Substitutions in a minibinder against a 2'-5' RNA ligase family protein

The target is a 2'-5' RNA ligase family protein from Actinomycetes.

Target sequence: MTVSVEMFFDPAGDAAVRGLWDRLEAAGLRSLATTTHHEHHPHVTLTVAERITVNDAARRVLAGLLGTELDLPVLGAFPGERSVLFLGATRTPALAAAQRDLYTALGDAIAGAWELYLPEHWVPHCTLAMALDTGELQRAFGALHPHPARTLRVARINLVDVGTGALTPVV

Starting sequence of the 63-residue binder: SKEIKVILQLKNGTILYFSDGDYEVEKNPDADDDDDDDELIEFAIEFGKKLLEAYKKGLKPAI

Co-folded model of the target and the binder:
């Protein structure tokens, strides 16, 4: 089992990201909305692990993130034959500290954390598409030009079953 | 001739290309030299280096 803790946006931010997903689809590309399953929501992931039990201390840390405005000045792609396209978020000291505090608050209530989401490696991002080849990636950058500069406000944080998309509200 | 591993397009039109051990900055010729642009580029270099490091370790953003 794989679970994640994900920041979701207010209705305006959610719609804005879904609009970018729609632009990709209109260009003949699969967006995150239609990849793997159909329960994806626009989000920025705080952590991914085999098991996460959200205790009161972790809930308090997460509640402190509500209302945070994320600046996403980067349109980028994770490398590989099957690239992941994303908007990259500015990792402010406050955001970085909150993400680190989440791990401290969870303590033994988190097991099998994915290394990419540990504080020293974390690159906060909002995924737009997965499994793009080189030609598709070029078309994706073109479809989203000019850069879709975005500030997104965090309105909810959920525990997500990564395999199914099932949500458990946290704050 | 190095294989490009990470590409980042910034909101000011700058494009960064990252390969093993190197990066290149392709500035938009119409961009001004605003201090905010310098901070954006410095952030993006660190962002891309972290992505490349994660790629070299086999770590992938799955979510």
């Amino acid at each position: 089992m794989t679970v994640s803790v994900e920041m979701f946006f207010d209705p305006a931010g959610d719609a804005a990201v879904r609009g970018l997903w729609d632009r990709l689809e209109a260009a003949g590309l699969r967006s995150l909305a239609t990849t793997t399953h159909h329960e994806h929501h626009p989000h920025v992931t705080l952590t991914v692990a085999e098991r996460i039990t959200v205790n009161d201390a972790a809930r308090r840390v997460l509640a402190g993130l509500l209302g945070t405005e994320l600046d996403l000045p980067v349109l980028g792609a994770f490398p590989g034959e099957r690239s992941v396209l994303f908007l990259g978020a500015t990792r402010t000291p406050a955001l970085a500290a909150a993400q680190r505090d989440l791990y401290t608050a969870l303590g033994d209530a988190i097991a099998g954390a994915w290394e990419l989401y540990l504080p020293e490696h974390w690159v906060p991002h909002c995924t737009l598409a997965m499994a793009l080849d080189t030609g598709e990636l070029q078309r994706a950058f073109g479809a989203l030009h000019p850069h879709p500069a975005r500030t997104l406000r965090v309105a909810r944080i959920n525990l997500v079953d990564v395999g199914t998309g099932a949500l458990t509200p946290v704050v | 001739s190095k294989e490009i591993k990470v590409i980042l397009q910034l909101k000011n039109g700058t494009i960064l290309y990252f390969s093993d051990g190197d990066y290149e900055v392709e500035k938009n010729p119409d961009a001004d030299d605003d201090d905010d642009d310098d901070e954006l580029i410095e952030f993006a270099i660190e962002f891309g280096k972290k992505l490349l490091e994660a790629y070299k370790k086999g770590l992938k953003p799955a979510i």

All structures and outcomes described here come from computation, and none has been measured experimentally.

The first variant is L8F/F47I/L59Y. In the starting design, binder Leu8 rests on target Val74, Phe47 on target Phe86, Gly88 and Val123, and Leu59 on target Glu115 and Leu116. Relative to the baseline, meaning the best design so far, the variant is predicted to be a far poorer binder. It has no reliable modelled position on the target, so no contacts can assign blame.

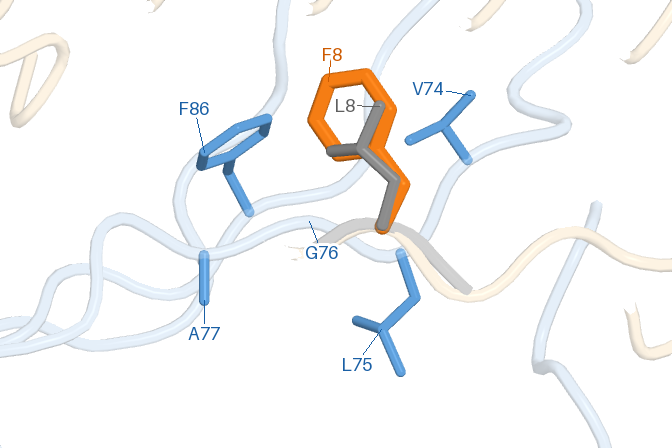
L8F near target Val74, Gly76 and Phe86, with the old side chain gray, the new one orange and target residues blue. Throughout, dashed lines are the polar contacts of just the one model drawn; the text counts only contacts that most of the models share.

In L8R/L10W/F43L, all three original residues touch target Val74, and Phe43 also covers target Pro73 and Thr90. Put simply, the binder is expected to hold on much less tightly. Arg8 reaches target Pro73 and Val74, but Trp10 finds no stable partner, Leu43 only grazes the surface, and the backbone hydrogen bond to target Leu75 shifts from binder Gln9 to Ile7. The binder's strand appears to have slipped.

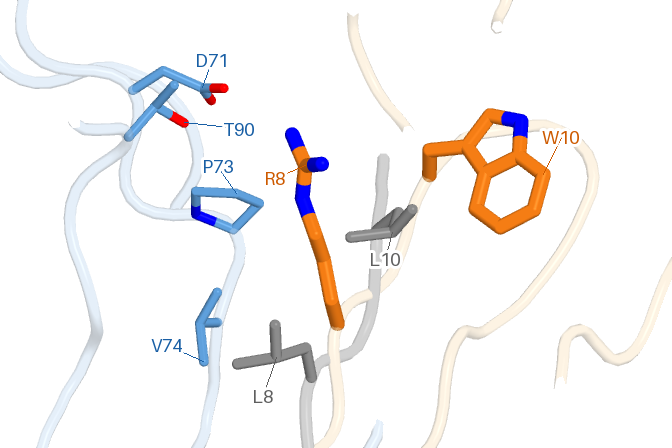
L8R and L10W near target Pro73, Val74 and Thr90, with the old binder overlaid on the new pose.

K11Y/F47W/A54E again changes Phe47, along with Lys11, which forms a salt bridge to target Asp71 and a backbone hydrogen bond to target Pro73, and Ala54, which touches target Phe78. Predicted affinity falls steeply. Tyr11 trades its predecessor's contacts for target Arg150, while Trp47 and Glu54 gain hydrogen bonds to target Ala89 and His121, respectively. Those bonds may not repay the cost of fitting larger side chains.

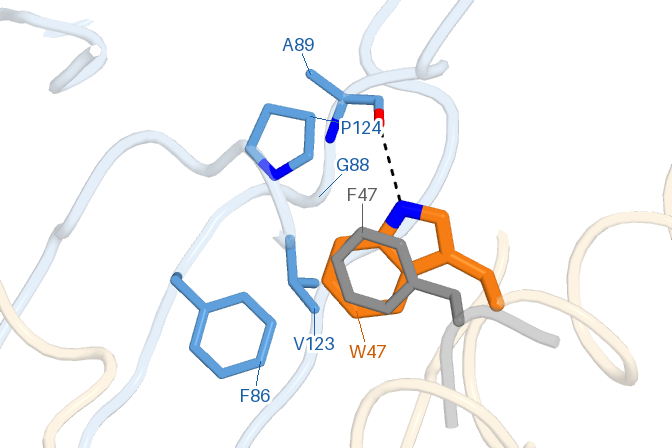
F47W among target Phe86, Gly88, Ala89 and Val123.

Y55K replaces a tyrosine in the binder's helix that lies against target Phe78 and Pro79. With it in place, the model has the binder binding better. Lys55 keeps the Phe78 contact, probably through its hydrocarbon stem, while binder Ile4 and Ile7 move onto Pro79 and Val6 onto Phe78. Removing the ring may let the strand settle closer. Y55K joins the baseline.

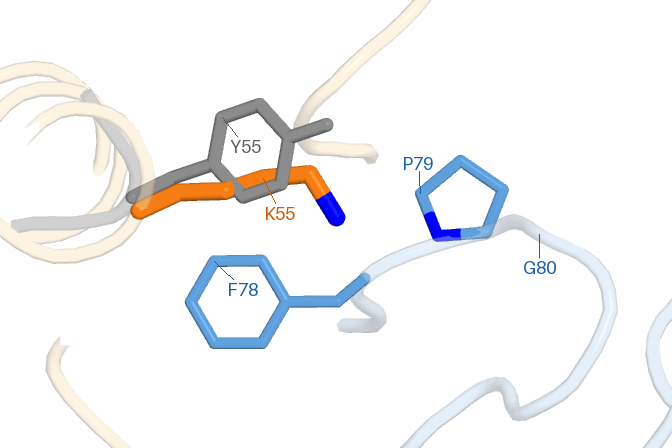
Y55K beside target Phe78 and Pro79.

A62S alters an alanine in the binder's tail that touches target Val84 and Met130 and hydrogen-bonds through its backbone to target Thr127. The result is predicted to be an equivalent binder. Ser62 only brushes this region, suggesting that the alanine's contacts contribute little, and the baseline stands.

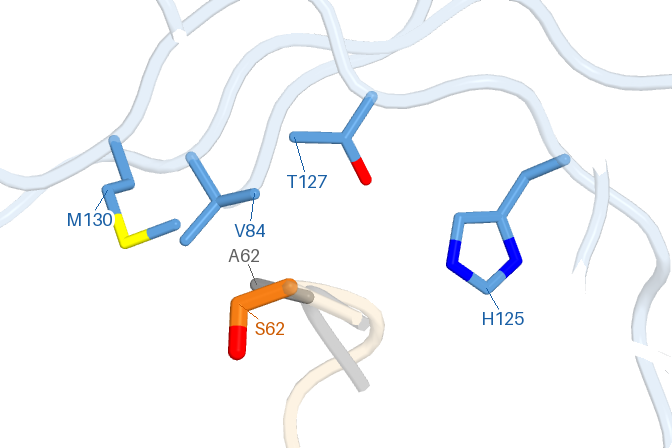
A62S near target Val84, His125, Thr127 and Met130.

K11P/F43W/F47Y changes Lys11, now against target Pro73, His147 and Ala149, and two helix phenylalanines: Phe43 on target Val74 and Thr90, and Phe47 on target Phe86, Gly88 and Val123. The binder is expected to stick more tightly. Trp43 extends its coverage to target Pro73 and Ala89, and the Tyr47 hydroxyl can account for a new hydrogen bond to the backbone of target Pro124. Pro11 gives up the backbone bond to Pro73 but may stiffen its loop. None is tested alone, and all three are carried forward.

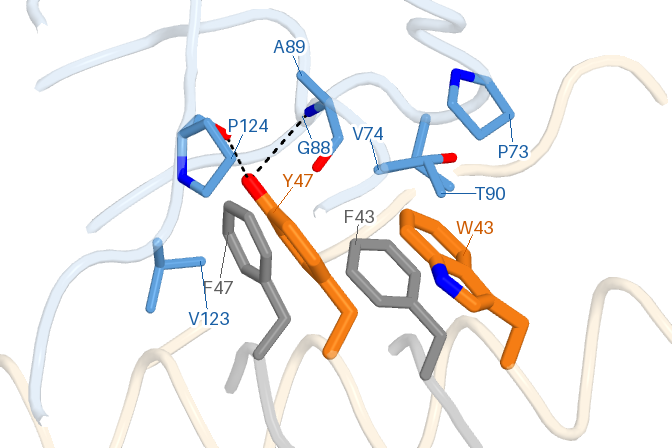
F47Y and F43W against target Val74, Gly88, Thr90, Val123 and Pro124.

Q9E puts a charge on a strand residue that touches target Phe141 and makes backbone hydrogen bonds to target Leu75 and His147. Computed affinity holds about steady. Glu9 keeps these contacts and adds a hydrogen bond to target His145, which may be worth little in competition with water. The baseline is unchanged.

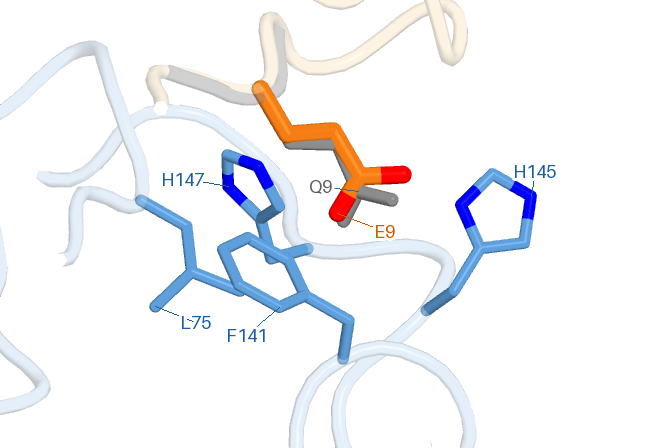
Q9E near target Leu75, Phe141, His145 and His147.

K60R/P61E/A62I rewrites a loosely attached stretch of tail, where Lys60 and Ala62 skim target residues such as Leu116 and Pro61 has no lasting contact. The variant is predicted to bind about as well as the baseline and is not kept. Arg60 reaches target Trp114, Glu61 stays on the fringe, and Ile62 nestles against target Phe78, Val84, Phe86 and His125. The contacts do not explain why this extra packing brings no gain.

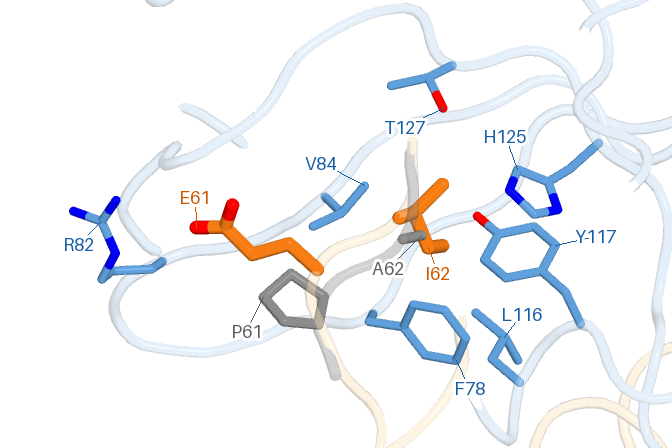
A62I and P61E near target Phe78, Arg82, Val84 and His125.

K50R exchanges a helix lysine that sits close to the like charge of target Arg91. The modelled binder is an equivalent one, so Lys50 stays. Arg50 hydrogen-bonds to the backbone of target Trp122, but presumably faces the same repulsion.

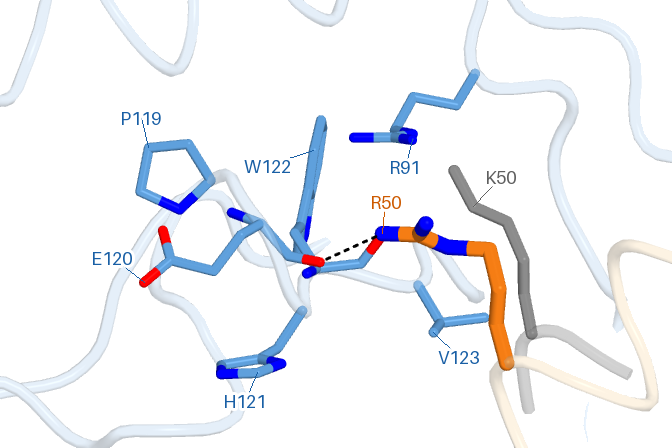
K50R near target Arg91, Glu120 and Trp122.

L8Y changes only Leu8, which in this baseline lightly touches target Val74, Leu75 and Gly76. The binder is expected to stick far less tightly, and the model cannot place it with confidence. Since phenylalanine and arginine here also accompany large losses, the likely reason is a shortage of room between the binder's strand and the target. Light contact need not mean spare space.

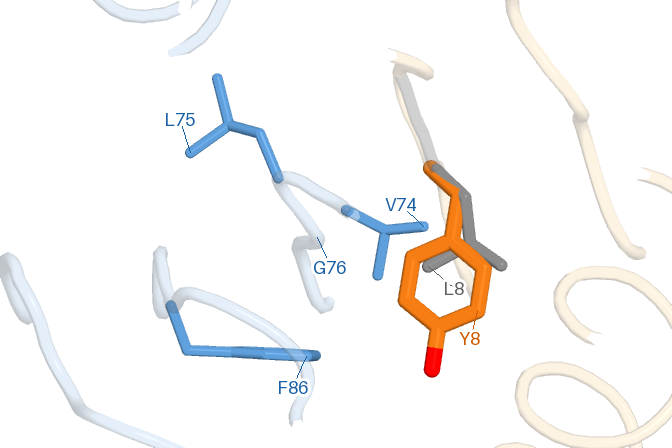
L8Y beside target Val74, Leu75, Gly76 and Phe86.

In I4L/K57R/K60L, the original Ile4 grazes target Pro79, Lys57 lies on target His121, and Lys60 grazes target Leu116. Predicted affinity is essentially unchanged, and the baseline remains. Arg57 adds a salt bridge to target Glu115 and Leu60 meets target Phe78, but these may be too peripheral to matter.

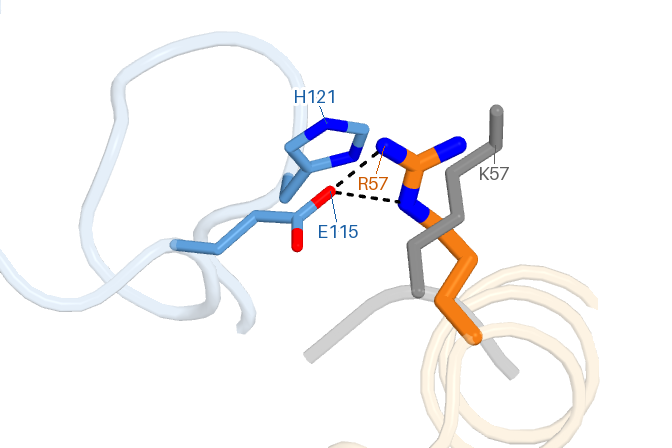
K57R with target Glu115 and His121.

Q9E/G13N/P61I revisits Gln9, on target Leu75, Phe141 and His147, together with Gly13, which brushes target His145, and the unattached Pro61. With these substitutions, the binder is modelled as binding better. Ile61 packs between target Phe78 and Leu116, and binder Ile63 gains target Leu32. Because Q9E alone is neutral and Asn13 has no stable contact, hydrophobic anchoring of the tail is the likeliest cause, though P61I is not isolated. All three enter the baseline.

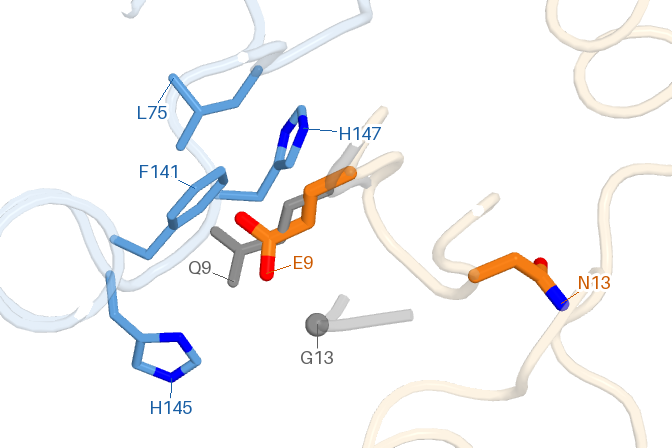
Q9E and G13N near target Leu75, Phe141, His145 and His147.

L8F/K55P/A62G replaces Leu8 on target Val74, Lys55 on target Phe78, and Ala62, now on target Trp114 and Tyr117. The variant is predicted to be a far poorer binder. Phe8 contacts more of the target, including Gly76 and Phe86, but Pro55 shifts to target Glu115 and His121, and Gly62 keeps only a backbone bond, to target Thr127. Crowding at position 8 and a proline distorting the helix could both contribute.

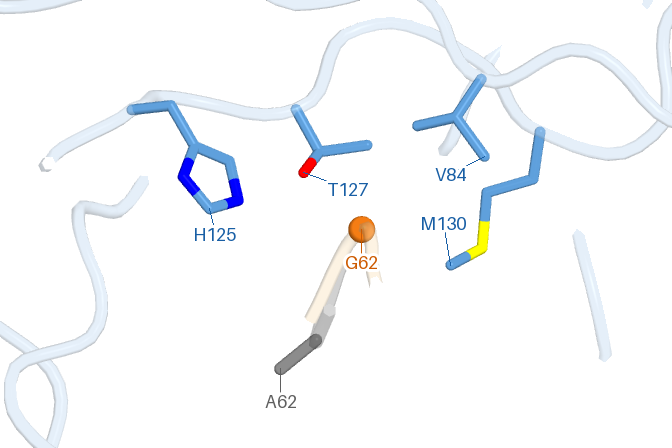
A62G near target Val84, Thr127 and Met130, with the old binder overlaid on the new pose.

P11K/K50L/K55D changes Pro11 on target His147, Lys55 on target Phe78, and Lys50, which touches target Val123 and hydrogen-bonds to the backbone of target Glu120. The binder is expected to stick less tightly. Lys11 recovers its bonds to target Asp71 and Pro73, but Leu50 loses the hydrogen bond and Asp55 leaves the surface. Aspartate is probably too short and polar to cover Phe78, although it may not be solely responsible.

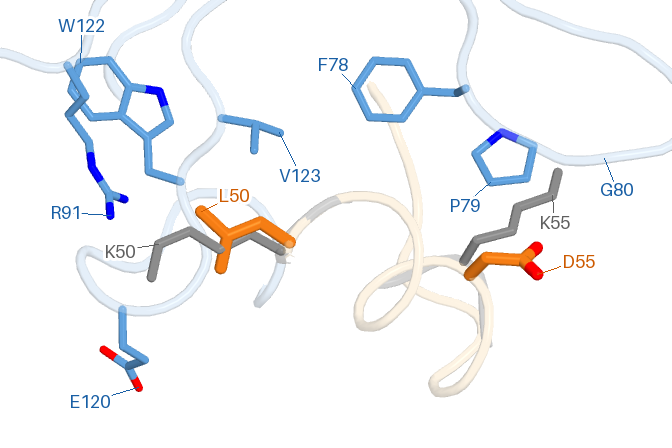
K50L and K55D near target Phe78, Arg91, Glu120 and Val123.

I7K/L10M/I63Q replaces three hydrophobic residues: Ile7 on target Pro79 and Phe141, Leu10 on target Val74, and Ile63 on target Leu32, His40 and Met130. Computed affinity falls. Lys7 loses Pro79, Met10 makes only glancing contact, and Gln63 gives up Leu32 while gaining hydrogen bonds to target Thr36 and Thr127. The polar gains apparently fail to replace the lost packing.

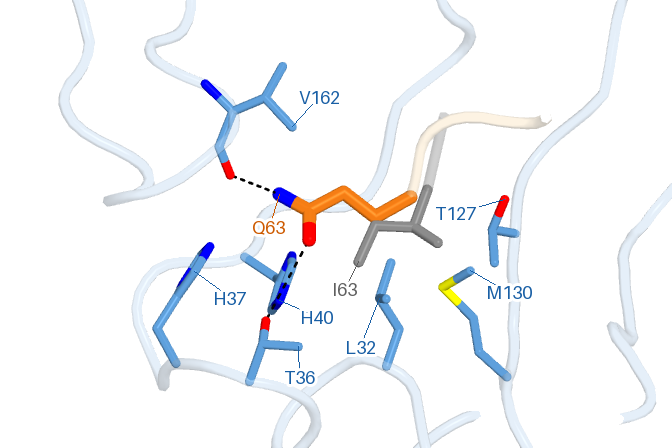
I63Q among target Leu32, Thr36, His40, Thr127 and Met130.

In I4M/D30T/L59K, the original Ile4 rests on target Pro79, Asp30 barely reaches target His145, and Leu59 lies against target Glu115 and Leu116. With these substitutions, the binder is predicted to bind much worse. Met4 loosens, Thr30 and Lys59 have no steady partner, and binder Lys57 loses the salt bridge to Glu115 that it makes in this baseline. Leu59 may help pin the tail, though it is never changed alone.

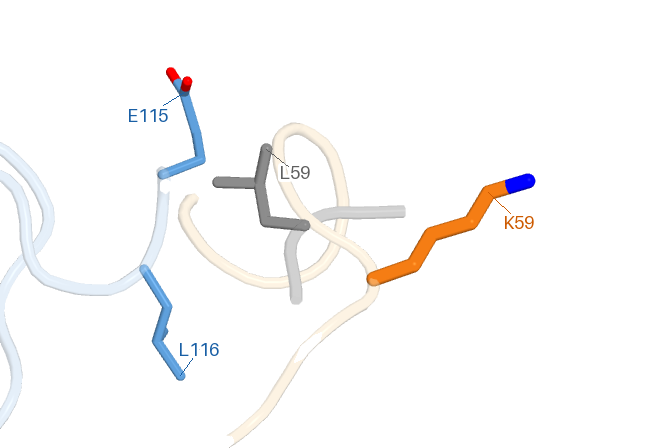
L59K beside target Glu115 and Leu116.

The best design overall carries Q9E/K11P/G13N/F43W/F47Y/Y55K/P61I. It is predicted to bind far better than the starting design, with a confidently modelled interface.

Final sequence: SKEIKVILELPNNTILYFSDGDYEVEKNPDADDDDDDDELIEWAIEYGKKLLEAKKKGLKIAI

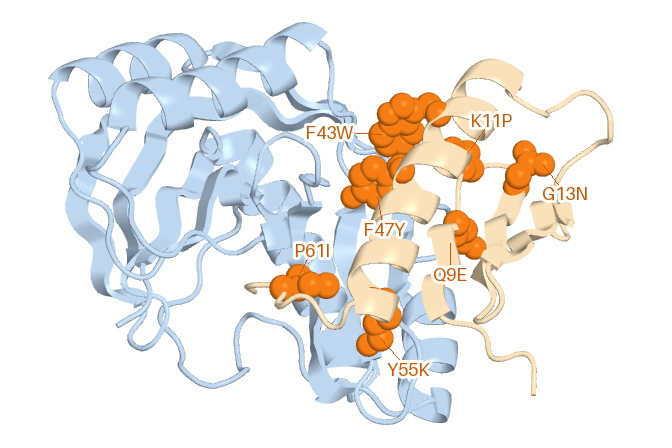
The final complex, with the target pale blue, the binder pale orange and the side chains that differ from the start as orange spheres.

The predictions favor a binder that pairs a strand with the target's own, through backbone hydrogen bonds from binder positions 7 and 9 to target Ala77 and Leu75. Along it, they favor aliphatic side chains: Ile7 against target Pro79 and Phe141, and Leu8 and Leu10 against target Val74. On the binder's helix, they favor aromatics, with Trp43 over target Val74, Ala89 and Thr90, and Tyr47 over target Gly88 and Val123, bonded to the backbone of Pro124. Target Phe78 is best served by binder Leu51, a long, flexible Lys55 and Ile61, while hydrophobic Leu59 and Ile63 hold the tail to target Leu116, Leu32 and Met130. Apart from Lys55 and Leu8, these side-chain preferences rest on combined substitutions or on contacts alone.

The clearest thing to avoid is a larger side chain at binder position 8. Proline or aspartate at 55, and polar replacements at 7, 59 and 63, also accompany predicted losses. Positions 9, 50 and 62 tolerate conservative changes, but added hydrogen bonds and salt bridges at the margins bring little predicted benefit.